The target is a bacterial DUF86 domain-containing protein: MTSRIREKIIADRTSWIRQMISGIKALPQDTMDVFTSDPRTVAAAESYLRRGLEALMDIGRHVLAKGFSKVVSEYKDIPVKLRESGVLKEADATIMRELAGYRNRMVHFYDEISTEELYDISTKQLGDIDQVLNAILQWVQTHPEFIEKD

The starting binder is a nanobody of 124 residues: QVQLVESGGGLVQAGGSLRLSCAASRRISDFFFMAWFRQAPGKEREFVAKIREATDSTTYGDSVKGRFTISRDKGKNTVYLQMDSLKPEDTAVYYCAAGDIPSPLVKEEEFDYWGQGTQVTVSS

The site is mostly helical and rich in charge. One stretch of the target presents Thr94, Ile95, Arg97, Glu98, Tyr102 and Arg105. A loop carries Asp111 and Ser114, and beyond it lies an acidic run of Glu116, Glu117, Asp120 and Asp128. Residues are numbered sequentially along each chain, with no antibody numbering scheme.

The nanobody starts with Phe32 of CDR1 against the target's Arg97 and Glu98. CDR2 contributes Arg52 and Ala54, while CDR3 lies across the surface from Glu98 to Asp120. Each step alters the incumbent, the best design so far, and is compared with it. Every structure and binding outcome here is computed, not measured.

If the binder takes the substitution A54Q, it is predicted to bind the target far less strongly. Ala54 in CDR2 rests against the target's Thr94 and Ile95, and with glutamine there the complex has no reliable pose. A methyl group suits such a close, partly hydrophobic spot, and a longer polar side chain probably does not fit. The starting design stays.

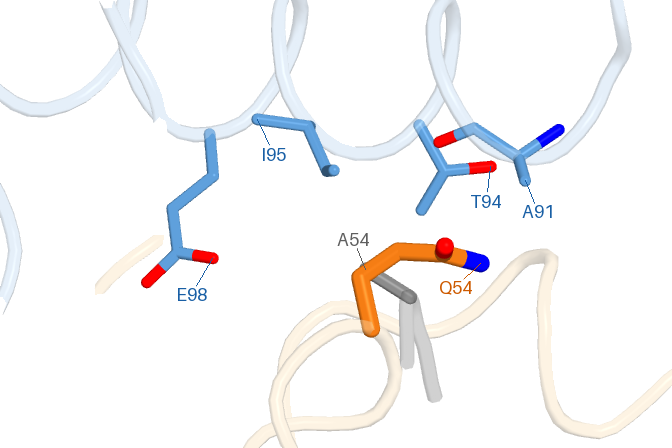
A54Q beside the target's Thr94, Ile95 and Glu98, with the old side chain in gray, the new one in orange and target residues in blue. Only one of the repeated predictions is pictured each time, with dashes for its possible hydrogen bonds; only those that persist from model to model count as bonds in the text.

What E110Y does to predicted binding is strengthen it greatly. Glu110 in CDR3 sits near the target's Glu117, one negative charge facing another. Tyrosine removes that charge, hydrogen-bonds to Glu117 and packs against it, so a likely repulsion gives way to an attraction. This variant becomes the incumbent.

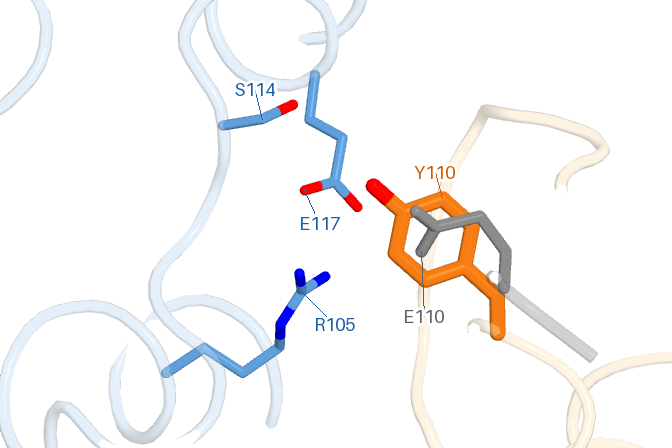
E110Y with the target's Arg105, Ser114 and Glu117.

Against the incumbent, the S29A variant roughly ties on computed affinity. Ser29 in CDR1 only grazes the target's Arg97, and alanine just brushes Arg97 and Glu90. A salt bridge appears between the binder's Arg27 and Glu90, with no evident benefit. Position 29 seems peripheral, and the serine is kept.

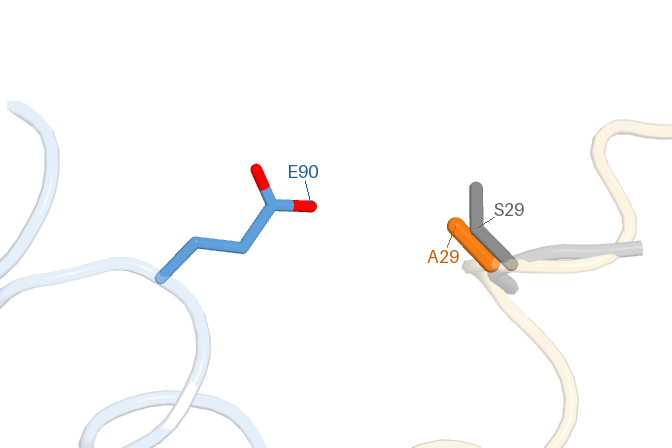
S29A near the target's Glu90.

R52D leaves the nanobody a much weaker binder in the prediction. Arg52 in CDR2 forms salt bridges with the target's Glu98 and Asp128. Aspartate would put a negative charge by those acids, and no trustworthy pose emerges. The arginine stays.

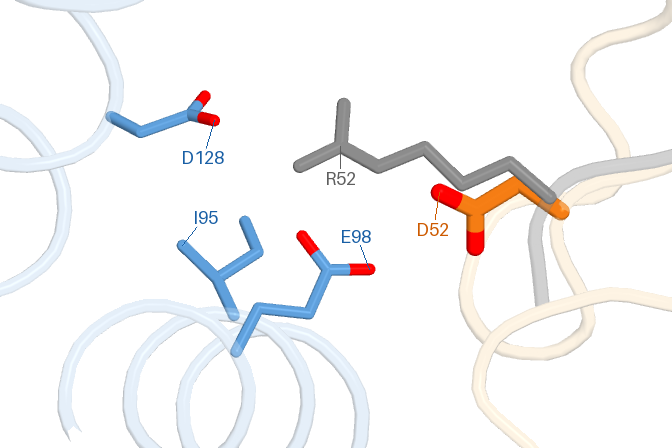
R52D, with the variant laid onto the earlier design's pose, near the target's Ile95, Glu98 and Asp128.

With the incumbent as the baseline, S103D sharply lowers modelled affinity. Ser103 in CDR3 hydrogen-bonds to the target's Glu117. Aspartate is larger, lacks the donor hydroxyl and shares the glutamate's charge, any of which could explain why the binder finds no settled position. The substitution is dropped.

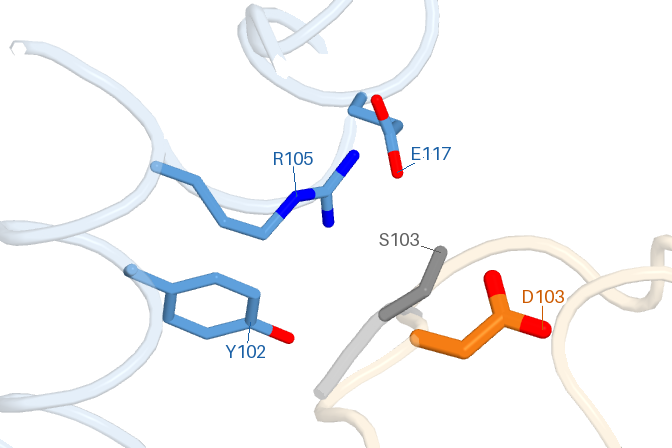
S103D among the target's Tyr102, Arg105 and Glu117.

The S103K variant is expected to bind far worse. Lysine might seem a natural partner for the target's Glu117, but it reaches Asp111 for a salt bridge instead, lying against the like-charged Arg105. The binder's Leu105 gains contact with Asp120, yet both Ser103's and Tyr110's hydrogen bonds to Glu117 are gone. The new contacts apparently cannot make up for this, and serine remains.

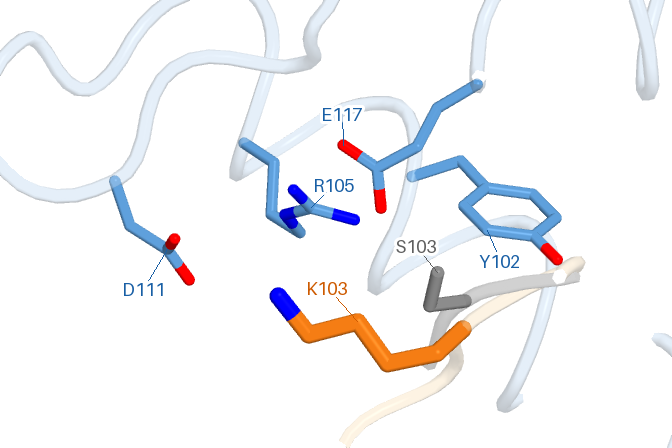
S103K with the target's Tyr102, Arg105, Asp111 and Glu117.

Given R52Y, the binder is predicted to hold the target much less tightly. Tyrosine can donate a hydrogen bond, but it cannot reproduce the arginine's salt bridges with the target's Glu98 and Asp128, and its complex cannot be placed with confidence. The incumbent is unchanged.

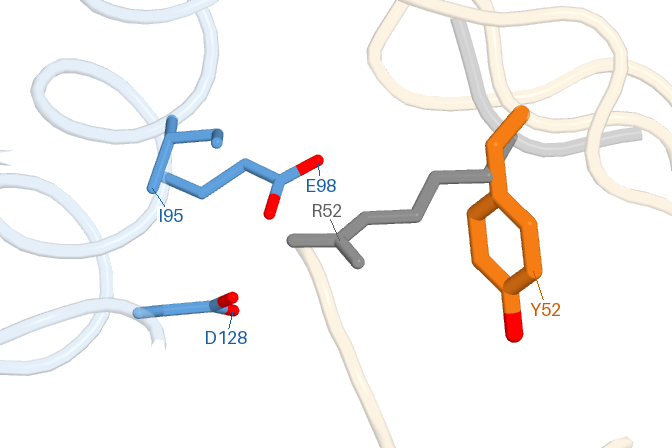
R52Y, with the variant laid onto the earlier design's pose, beside the target's Ile95, Glu98 and Asp128.

The computed effect of R52H is to weaken binding severely. Histidine is shorter than arginine and mostly uncharged at neutral pH, so it is probably a poor partner for the target's Glu98 and Asp128. Again there is no dependable pose, and Arg52 is retained.

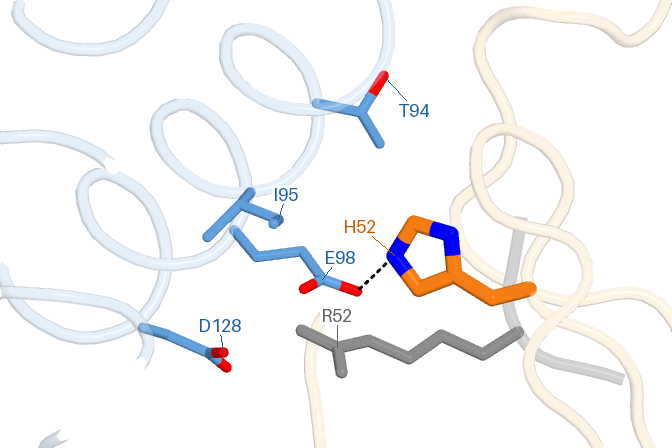
R52H near the target's Thr94, Ile95, Glu98 and Asp128.

Set against the incumbent, the P104D variant loses heavily on predicted affinity. Pro104 in CDR3 nestles among the target's Tyr102, Glu117, Asp120 and Ile121. Aspartate gives up the ring that packs there and stiffens the loop, while bringing negative charge to an acidic patch. No convincing complex results, so proline stays.

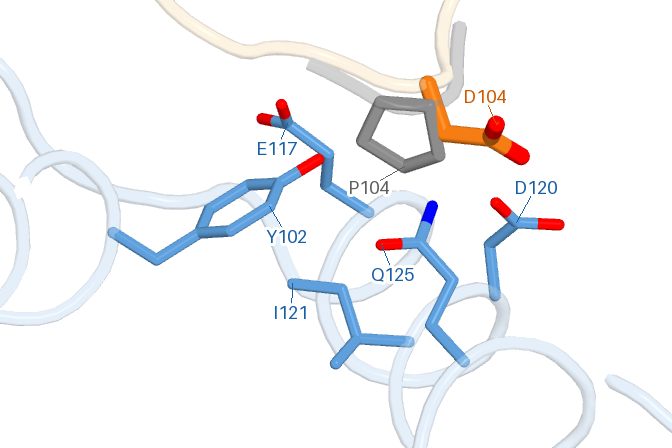
P104D with the target's Tyr102, Glu117, Asp120, Ile121 and Gln125.

K107Y leaves the nanobody about as good a binder, by prediction. Lys107 in CDR3 makes a salt bridge with the target's Glu116, and tyrosine replaces it with a hydrogen bond and packing on the same residue. Either way of engaging this acid seems to serve. With nothing gained, the lysine is kept.

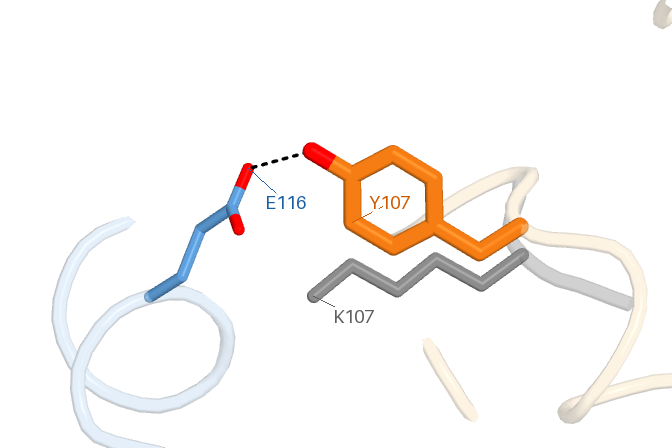
K107Y next to the target's Glu116.

Relative to the incumbent, R52W cuts expected affinity steeply. Tryptophan offers a broad, rigid, neutral ring where arginine pairs with the target's Glu98 and Asp128, and the binding pose becomes uncertain. Bulk appears to be no replacement for charge here, and the variant is set aside.

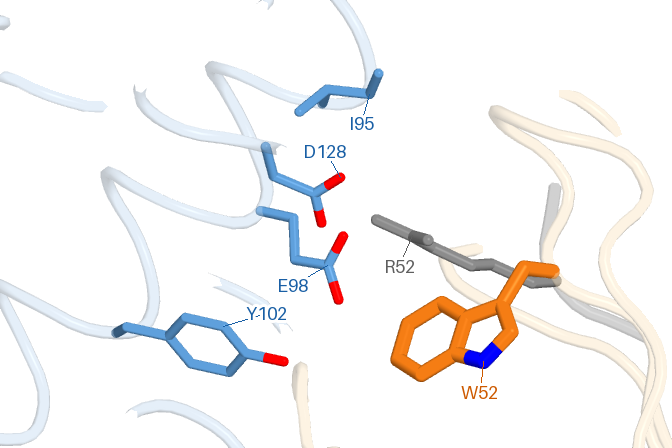
R52W among the target's Ile95, Glu98, Tyr102 and Asp128.

The I101R variant is predicted to bind better. Ile101 in CDR3 leans on the target's Arg105, whereas arginine extends to Asp111 in the target's loop, packing against it and forming a salt bridge. The binder's Thr55 also picks up contact with Ile95. The new charge pair is the likeliest source of the gain, and unlike the one made by Lys103 it costs no bond to Glu117. Arg101 joins Tyr110 in the incumbent.

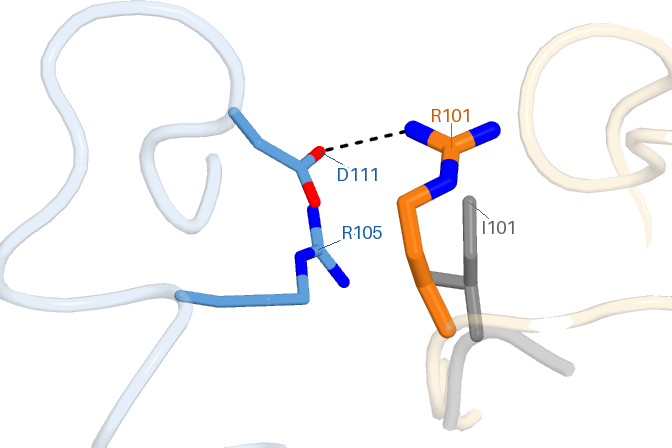
I101R with the target's Arg105 and Asp111.

If S103L is introduced, the binder is expected to bind far less strongly. Leucine cannot make the serine's hydrogen bond to the target's Glu117, and it brings a bulky hydrocarbon into polar surroundings. The prediction yields no firm pose, and Ser103 stays.

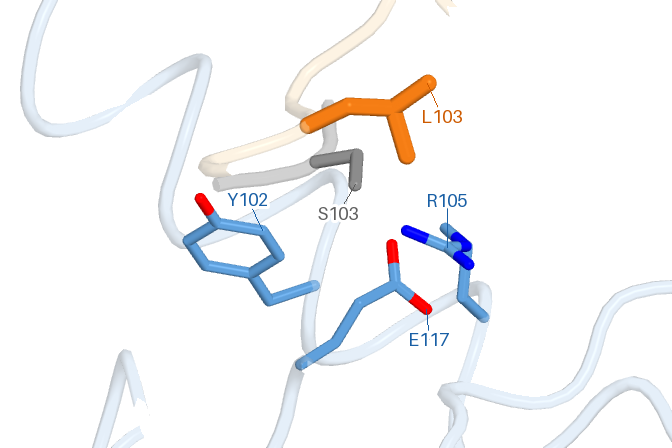
S103L beside the target's Tyr102, Arg105 and Glu117.

What F33M does to modelled binding is strengthen it. Neither phenylalanine nor methionine at this CDR1 position keeps steady contact with the target. Elsewhere, the binder's Ala54 trades packing on Thr94 for a backbone hydrogen bond to it, and Arg101 settles against the target's Arg105. Methionine may let the neighbouring loops seat differently, though the contacts do not establish a cause. It is carried forward with Arg101 and Tyr110.

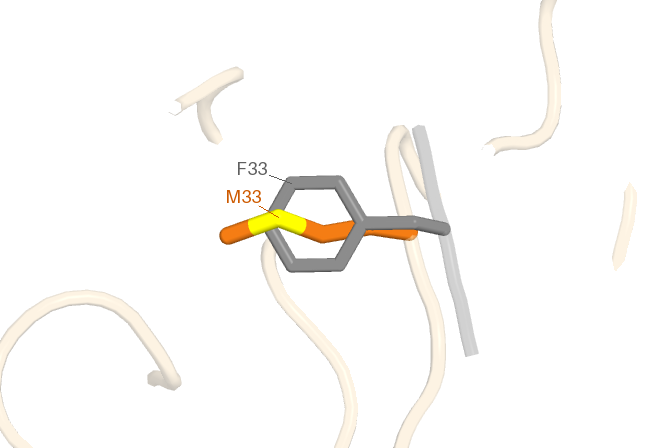
F33M, with no target residue close enough to be drawn.

Compared with the incumbent, the P104R variant falls far behind on computed affinity. Arginine forms a salt bridge with the target's Asp120, packs on Asp120 and Gln125, and makes backbone hydrogen bonds with Tyr102 and Glu117. However, the proline's packing on Tyr102, Glu117 and Ile121 disappears, and the binder's Tyr110 loses its packing on Glu117 and a hydrogen bond it has been making to Ser114. Since both charges fare badly here, proline's shape is probably what matters, and it is kept.

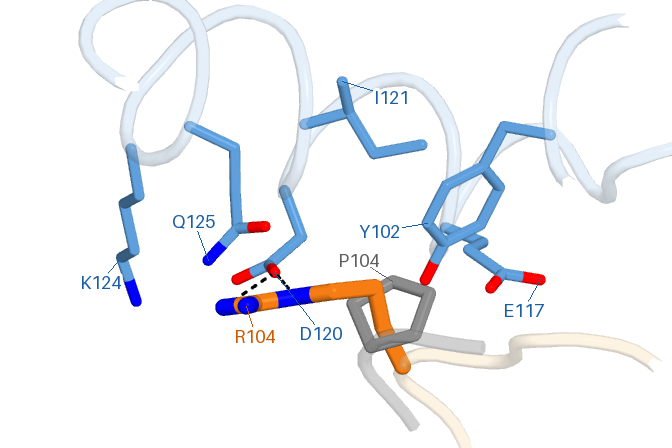
P104R with the target's Tyr102, Glu117, Asp120, Ile121, Lys124 and Gln125.

S103N makes for a much weaker predicted binder. Asparagine is polar and only modestly larger than serine, yet it loses the hydrogen bond to the target's Glu117 and merely skims Tyr102, Arg105 and Glu117. Other contacts shift too, with the binder's Ala54 losing its backbone bond to Thr94 and Arg101 its packing on Arg105. Polarity alone seems insufficient, and the incumbent stands.

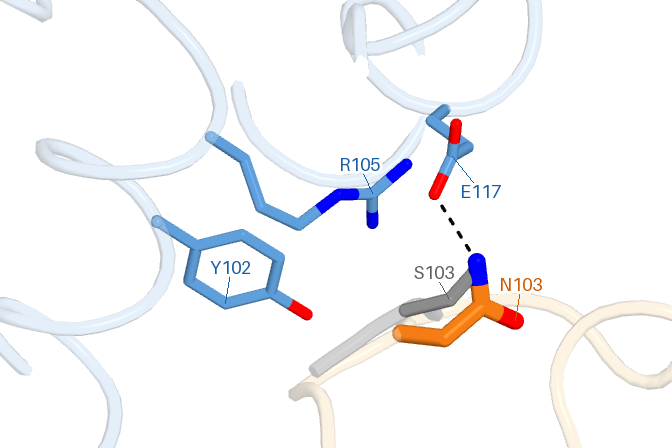
S103N near the target's Tyr102, Arg105 and Glu117.

With the current incumbent as the baseline, now carrying Met33 and Arg101, a repeat of R52Y greatly lowers predicted affinity. This time there is a pose to inspect. Tyrosine still packs on the target's Glu98, but the salt bridges to Glu98 and Asp128 vanish, and the binder's Ala54 loses its hold on Thr94, Ile95 and Glu98. This suggests that Arg52 helps anchor the rest of CDR2, and it stays.

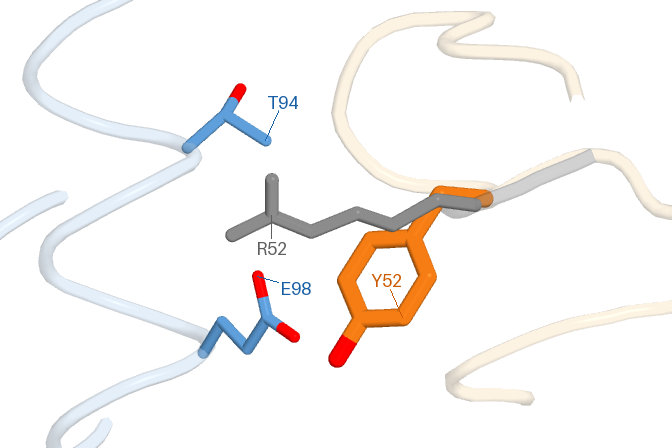
R52Y, with the old binder laid onto the new pose, beside the target's Thr94 and Glu98.

The S103I variant binds far worse, according to the prediction. Isoleucine is branched close to the backbone, has no donor for the target's Glu117, and gives no credible pose. Every replacement tried here is larger than serine and none is seen to keep its hydrogen bond, so size and bonding geometry may both count. Serine is retained.

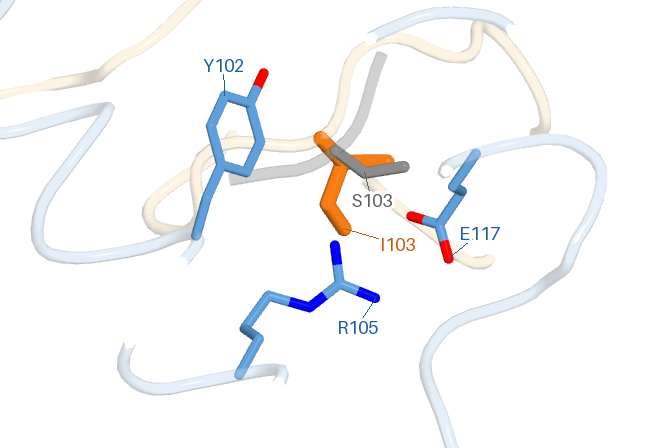
S103I among the target's Tyr102, Arg105 and Glu117.

The best design overall is F33M+I101R+E110Y, which has a confidently modelled interface and is predicted to bind far better than the start: QVQLVESGGGLVQAGGSLRLSCAASRRISDFFMMAWFRQAPGKEREFVAKIREATDSTTYGDSVKGRFTISRDKGKNTVYLQMDSLKPEDTAVYYCAAGDRPSPLVKEEYFDYWGQGTQVTVSS

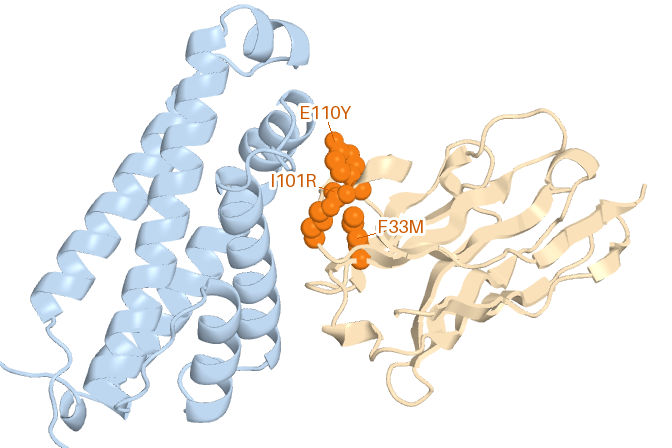
The whole final complex, with the target in pale blue, the binder in pale orange and the side chains that differ from the start as orange spheres.

For this target, the predictions favor a binder that meets its acids with positive charges or hydrogen-bond donors of the right reach. Arginine at binder position 52 serves the target's Glu98 and Asp128, and arginine at 101 reaches Asp111 despite lying close to Arg105. The target's Glu117 is best met by a small serine at 103 and a tyrosine at 110, while Glu116 accepts lysine or tyrosine at 107.

Compact side chains supply the close fit: alanine at binder position 54 against the target's Thr94 and Ile95, and proline at 104 against Tyr102 and Ile121. Methionine is preferred to phenylalanine at 33, apparently indirectly, and serine or alanine will do at 29. The binder's Phe32, Pro102 and Leu105 also pack on the target, but remain untested.

The predictions argue against acidic side chains facing the target's acids, against replacing Arg52 with a ring, and against enlarging positions 54, 103 or 104. They also suggest that a new salt bridge is a poor trade when it disturbs the contacts around Glu117.